Designing a helical minibinder for a PGG domain-containing protein

An arginine, long and positively charged, stands at the edge of a largely hydrophobic helical surface on the target, a PGG domain-containing protein from Pentapetalae. A 94-residue minibinder meets this surface with three helices.

Target sequence: MHWASKRDFGSIFETTDNIPFVDTPLHIAAAAGSTDFALEMMNLKPSFGRKLNADGLSPLHLALRNRHFETVRQLISFDKELIRVKGRQSYTAFHYAALRNEFDCLAEFLCACPAAIEDRTIRGETALQIAVKRSNSETSEVLLGWMRRTHRRKILNWTDNEGNTVLHIAVFTLQPQACYLSILLFSY

Starting binder: NPFIDNIRDLEGYVNKLVKKKEFAMAAQALKFILKYFKIFIDEVEDLLKEKGGKDKDKKKKLKDYREVKKEMEKKLKKVLKLFKKQMAENLKNN

Predicted structure:
Amino acid sequence: MHWASKRDFGSIFETTDNIPFVDTPLHIAAAAGSTDFALEMMNLKPSFGRKLNADGLSPLHLALRNRHFETVRQLISFDKELIRVKGRQSYTAFHYAALRNEFDCLAEFLCACPAAIEDRTIRGETALQIAVKRSNSETSEVLLGWMRRTHRRKILNWTDNEGNTVLHIAVFTLQPQACYLSILLFSY
Amino acid sequence: NPFIDNIRDLEGYVNKLVKKKEFAMAAQALKFILKYFKIFIDEVEDLLKEKGGKDKDKKKKLKDYREVKKEMEKKLKKVLKLFKKQMAENLKNN
């Protein structure tokens, strides 16, 4: 096992580095949640961290999708810029954390790479817009709180490709019955 | 001003909700709008404080924000009155 990982991976690295859109050894390690193996691969071939597989996913995307949070944490500790790698439809791991309401992970991403909050999908969407559209309250609060504390409020005025800000999305996703109860209780 | 323009778009949506007598949704939309005004006013105030309060462009922006905020507060007050009236009518008919 030990000798096979070093020698065989050297040959694999050369082969997979020249073939776009396939799983690299780092993709396999990240998808499996094999943190030590993933870090070893990052040391040997850092460029694998930015490669996309056939599904348009980086190793970090796969670790997050499969909820291997220790692997996620160690990958971003090694290279925080992996958070900004754009996969299919220009989704970063940051967007996926907001989409799936992974609010603890999202908070860790913000601490490591604050610039990721500005990344936009091919639909022009920020992570905050995605979180609000999905009614993911916990991630919405993490993102809003961060923007208040760091004075990045201009992002609230950014529009998606339909011309909608976060405020438009929040208003357009209101539910009649929830609003009725909320306003009734607010009134008295 | 892009922020004010976005608020005016949403005001149009609120006006449609009021025509449909969806007063609870209109009120909630106005509450969201007012929450956003507070955020943007606080930011401009902080920037003015850093510059010793002498930036004329930011002073005008703050004045404009406060004027439109006041319009939205008046509209919320009206919508809440309409909501209470609708509630009273619904109880009477039930």

The arginine is R153. Here, residues numbered above 100 belong to the target and the others to the binder. All structures are computed, so each binding effect is a prediction rather than a measurement. Every candidate is made from and compared with the incumbent, the best design so far.

Candidate 1. M25->L replaces a helix 2 methionine lying against L174, P176 and C179, while K84->N replaces a helix 3 lysine that grazes S187. This variant is predicted to bind less avidly than the incumbent. No reliable bound structure emerges, so contacts cannot explain the loss.

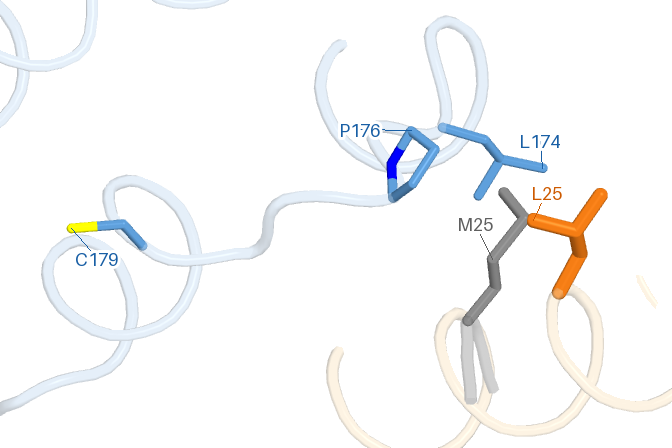
M25->L, with the old side chain gray, the new one orange, and target L174, P176 and C179 blue. Only one of the repeated predictions is pictured each time, with dashes for its possible hydrogen bonds; some don't hold up in repeat predictions, and the text doesn't count them.

Candidate 2. M25->F alters the same methionine, and F3->S removes a helix 1 ring that brushes N157. Modeling suggests poorer binding. The binder's placement is again uncertain. Both losing candidates replace M25, hinting that its flexible, unbranched chain suits this patch, though neither isolates it.

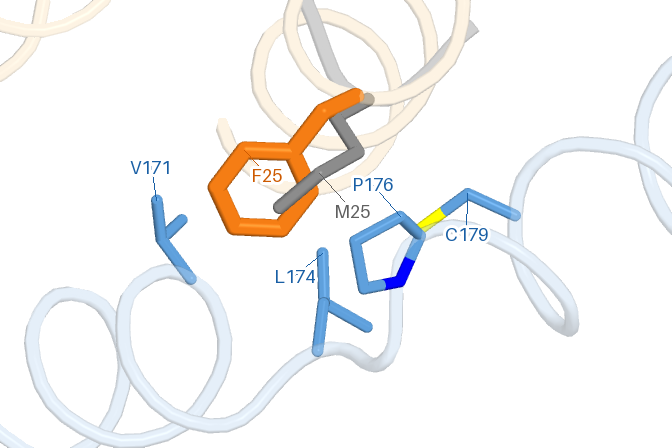
M25->F beside target V171, L174, P176 and C179.

Candidate 3. E43->N shortens and neutralizes a helix 2 glutamate resting against R153. The change is predicted to hurt binding. Losing a negative charge beside the arginine is a plausible cause, but there is no dependable structure to support it.

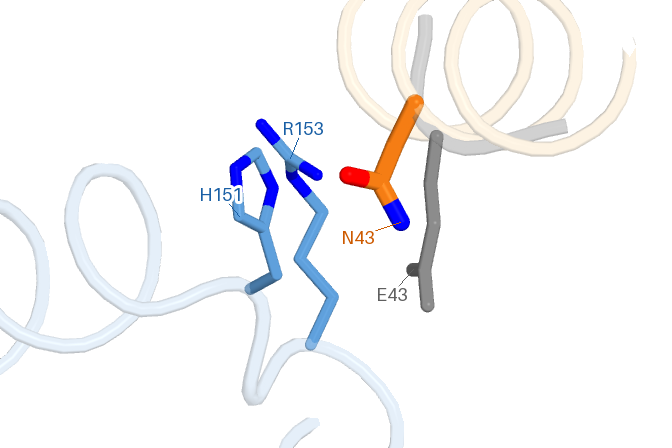
E43->N, overlaid on the earlier design's pose, near target H151 and R153.

Candidate 4. I7->V trims a helix 1 residue that just reaches L167, and K61->E reverses the charge of a helix 3 residue with no stable target contact. The predicted consequence is greatly strengthened binding, and both mutations carry forward. V7 remains marginal, whereas E61 forms a salt bridge with R153. E43 also gains a hydrogen bond to that arginine's backbone, and I33 meets L167. The new charge pair is the likelier explanation, although neither mutation is tested alone.

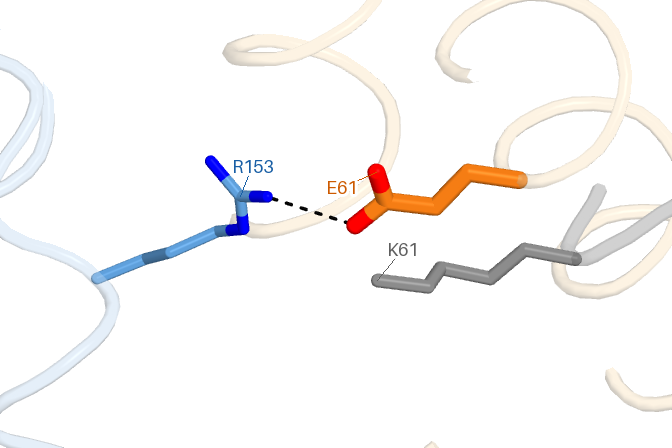
K61->E and target R153.

Candidate 5. F32->T removes a helix 2 ring from A170 and L174, while M87->F replaces a helix 3 methionine touching L184. With both in the binder, predicted affinity rises, making this the incumbent. T32 sits against V171, F87 spans L184 and Y188, and Y36 gains L144. Broader aromatic packing at 87, reduced bulk at 32, or both may be responsible.

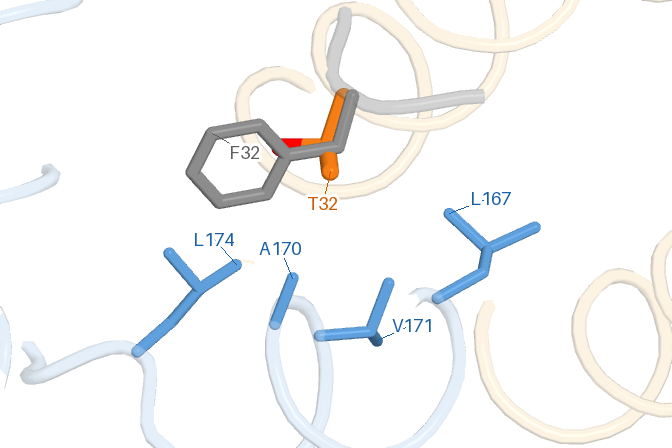
F32->T among target L167, A170, V171 and L174.

Candidate 6. Q28->F replaces a helix 2 glutamine that contacts L174, C179 and I183 and hydrogen-bonds to S182. K84->I replaces a lysine now lying along S187 and Y188. The variant is expected to bind far less avidly than the incumbent. F28 keeps the same neighbors but lacks the hydrogen bond, and I84 makes no lasting contact. A24 and A27 lose I183 and L80 loses F186, suggesting that the surfaces are wedged apart.

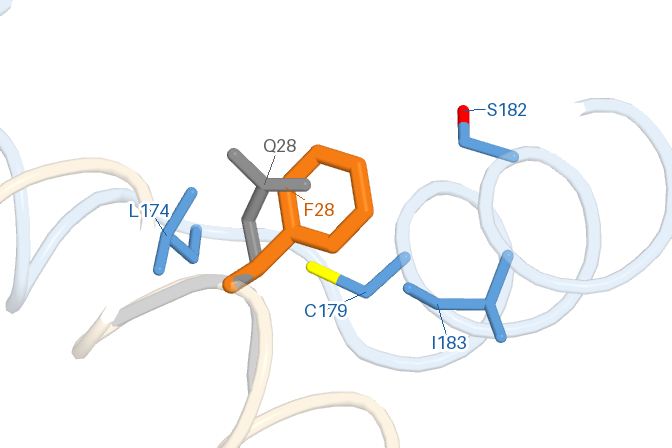
Q28->F among target L174, C179, S182 and I183.

Candidate 7. K84->I alone replaces the lysine beside S187 and Y188. Modeling suggests essentially unchanged binding, and the incumbent stays. I84 retains only S187, so its contact with Y188 seems dispensable. This points to Q28->F as the main liability in candidate 6.

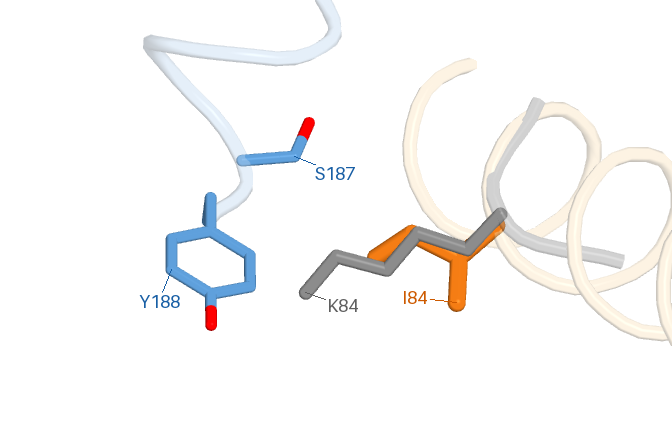
K84->I beside target S187 and Y188.

Candidate 8. Y36->V shrinks a helix 2 tyrosine covering L144, L156, V166 and L167. The change is expected to hurt binding. V36 reaches only L167, while F3 loses L167 and D42 loses its salt bridge with R148. Valine is hydrophobic but probably too short to cover this broad patch.

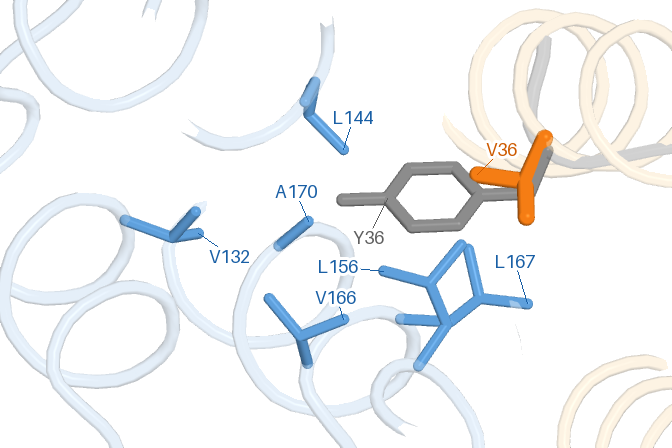
Y36->V with target residues including L144, L156, V166 and L167.

Candidate 9. F3->I replaces a ring now resting on L167, and F83->K replaces a helix 3 ring set against Y180, I183 and L184. The computed consequence is severely weakened binding. I3 only skims N157, K83 has no steady partner, and the binder shifts, taking A24 away from C179, Y180 and I183. Placing a charge on a hydrophobic patch is probably costly, though F3->I may contribute.

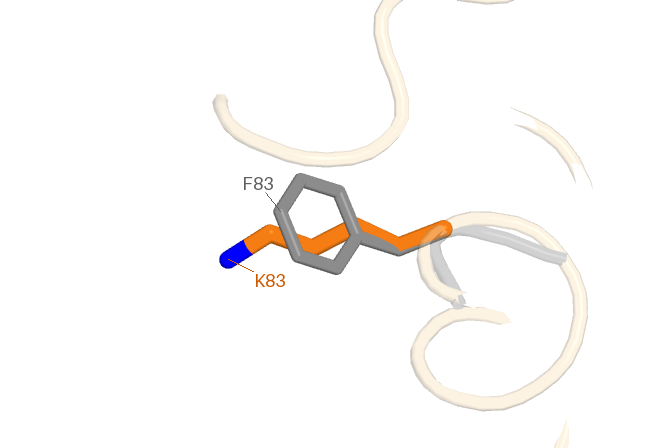
F83->K, with the old binder overlaid on the new pose and no target residue near enough to draw.

Candidate 10. A24->L and A29->T enlarge two helix 2 alanines, the first facing C179, Y180 and I183 and the second V171. When both enter the binder, predicted affinity falls sharply. L24 trades C179 for P176, and T29 keeps V171. M25 loses C179, A27 loses I183 and L10 loses F172, as though extra bulk prevents close approach.

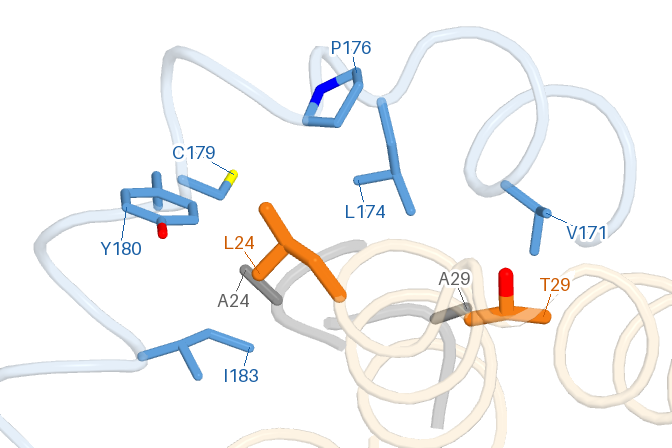
A24->L and A29->T with target residues including V171, P176, C179, Y180 and I183.

Candidate 11. A24->L now accompanies Y36->W, which enlarges the ring over L144, L156, V166 and L167. This variant is predicted to bind much less avidly than the incumbent. Both positions keep their partners, but M25 again loses C179, A27 loses I183, and Q28 loses its hydrogen bond to S182. The repeated damage nearby suggests that position 24 needs a small residue, although A24->L is never isolated.

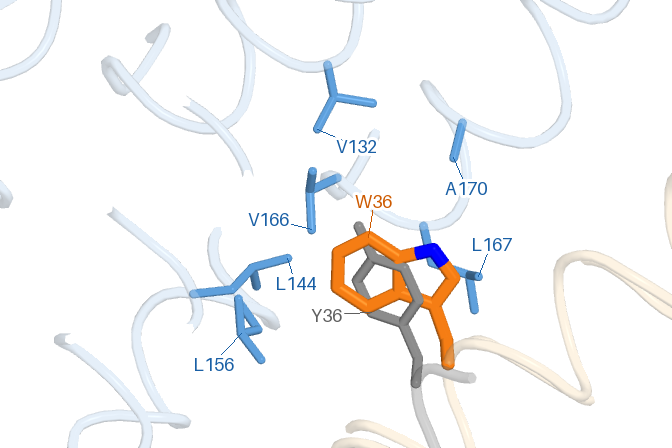
Y36->W with target residues including L144, L156, V166 and L167.

Candidate 12. D42->E lengthens a helix 2 aspartate that forms a salt bridge with R148. Calculation suggests little change in binding, and the mutation is not kept. E42 makes only glancing contact with R148, so this bridge appears to contribute little.

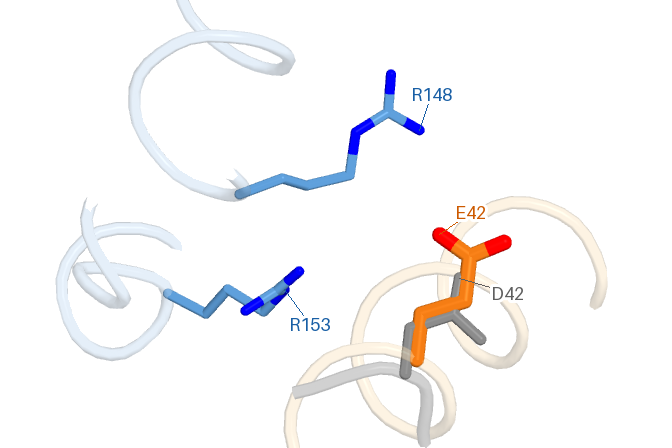
D42->E near target R148 and R153.

Candidate 13. E43->D shortens the glutamate that now touches H151 and holds R153 through a salt bridge and a hydrogen bond to its backbone. The change is predicted to help binding and joins the incumbent. D43 keeps the salt bridge but hydrogen-bonds to H151 instead. V44 meets R153, and L47 and E50 engage H151, although Y36 and I39 lose L156 and D42 loses its bridge. The shorter acid may draw this stretch of helix closer. Similarly sized asparagine fares poorly in the starting design, suggesting that charge matters as well as length.

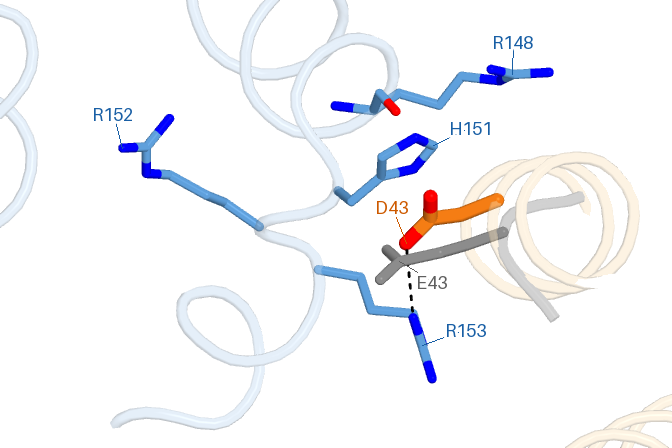
E43->D among target R148, H151, R152 and R153.

Candidate 14. E50->N replaces the helix 2 glutamate hydrogen-bonded to H151. The expected consequence is preserved binding, and the incumbent stands. N50 scarcely reaches the histidine, implying that the bond is worth little.

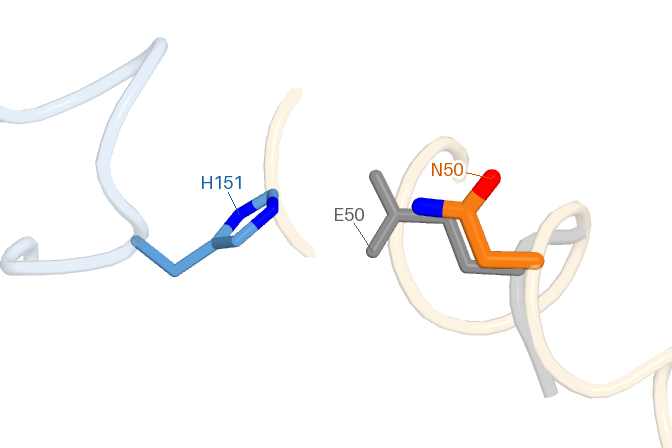
E50->N and target H151.

Candidate 15. E50->K reverses the charge of that same partner of H151. With lysine in place, predicted affinity holds, and E50 is retained. K50 also hydrogen-bonds to H151. An acid, an amide and a base all serve comparably, as might be expected at an exposed rim.

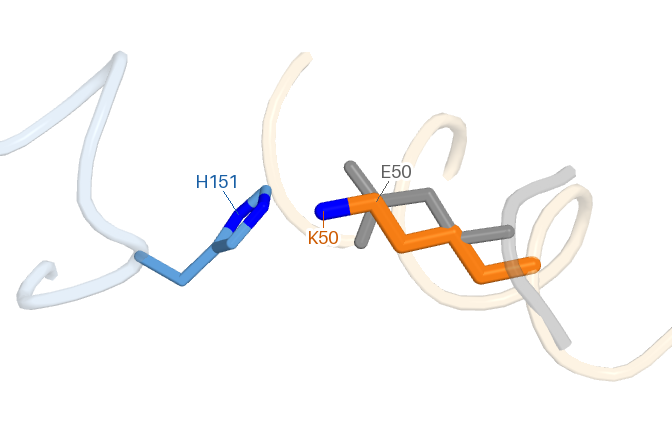
E50->K and target H151.

Candidate 16. D9->S replaces a helix 1 aspartate hydrogen-bonded to H168. The variant is expected to bind about as well as the incumbent, which stays. Serine's hydroxyl preserves the bond, so a charge seems unnecessary here.

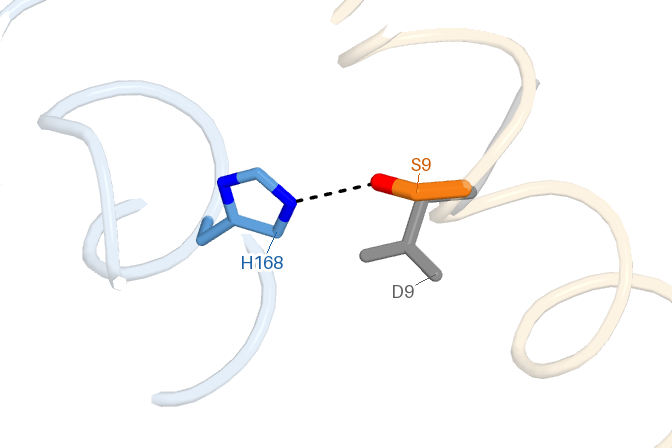
D9->S beside target H168.

Candidate 17. F3->T removes the ring on L167, while L10->Y enlarges a helix 1 leucine nestled among L167, H168, V171 and F172. Modeling suggests far poorer binding. T3 hydrogen-bonds to N157, but Y10 loses V171 and F172, and D9 loses its bond to H168. Tyrosine may fit the leucine's niche badly, though the missing F3 ring could also matter.

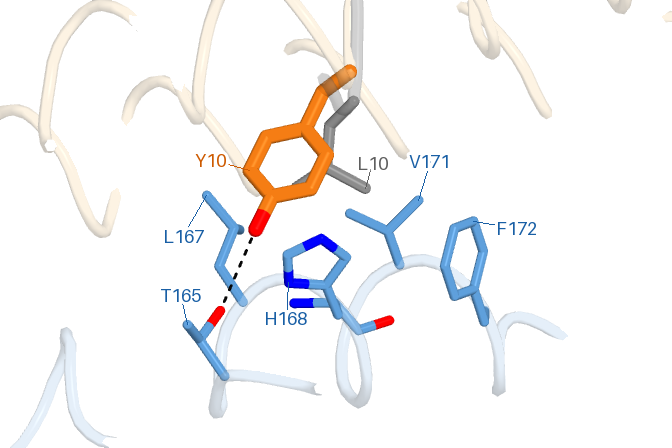
L10->Y among target T165, L167, H168, V171 and F172.

Candidate 18. L10->N puts a polar residue in that niche, and T32->Y replaces the threonine against V171. Together the changes are predicted to hurt binding badly. N10 loses V171 and F172, while Y32 contacts A170 and L174, like the original phenylalanine. Both replacements for L10 forfeit the same hydrophobic partners, suggesting a shared cause, but renewed bulk at 32 may add to the loss.

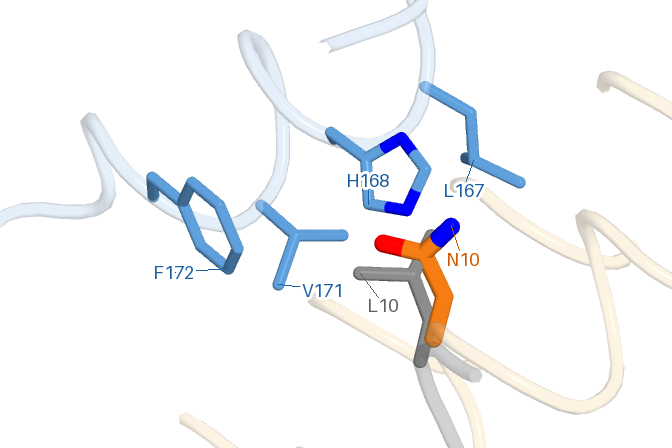
L10->N among target L167, H168, V171 and F172.

The best design is candidate 13, which carries I7->V, F32->T, E43->D, K61->E and M87->F and is predicted to bind far better than the start.

Final binder: NPFIDNVRDLEGYVNKLVKKKEFAMAAQALKTILKYFKIFIDDVEDLLKEKGGKDKDKKKELKDYREVKKEMEKKLKKVLKLFKKQFAENLKNN

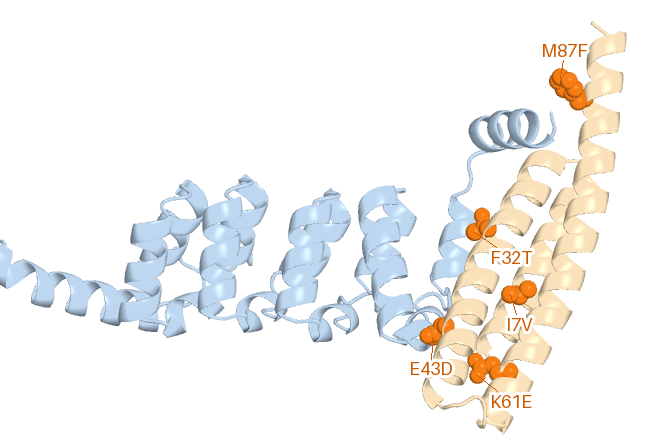
The final complex, with the target pale blue, the binder pale orange, and side chains that differ from the start as orange spheres.

For this target, the predictions favor closely fitted hydrophobic packing, with acids around R153: a short aspartate at binder position 43 and probably glutamate at 61. The packing appears to rest on leucine at 10 against V171 and F172, flexible methionine at 25, and aromatic rings at 36 over L144 and L167 and at 83 over Y180, I183 and L184. The models also favor a small alanine at 24, a glutamine at 28 that can hydrogen-bond to S182, and threonine at 32 together with phenylalanine at 87. Many of these preferences are inferred from paired mutations. Positions 9, 42, 50 and 84 tolerate the single mutations tried. The predictions argue against added bulk at 24 or 28, a small residue at 36, a neutral one at 43, and polar or charged groups at 10 and 83.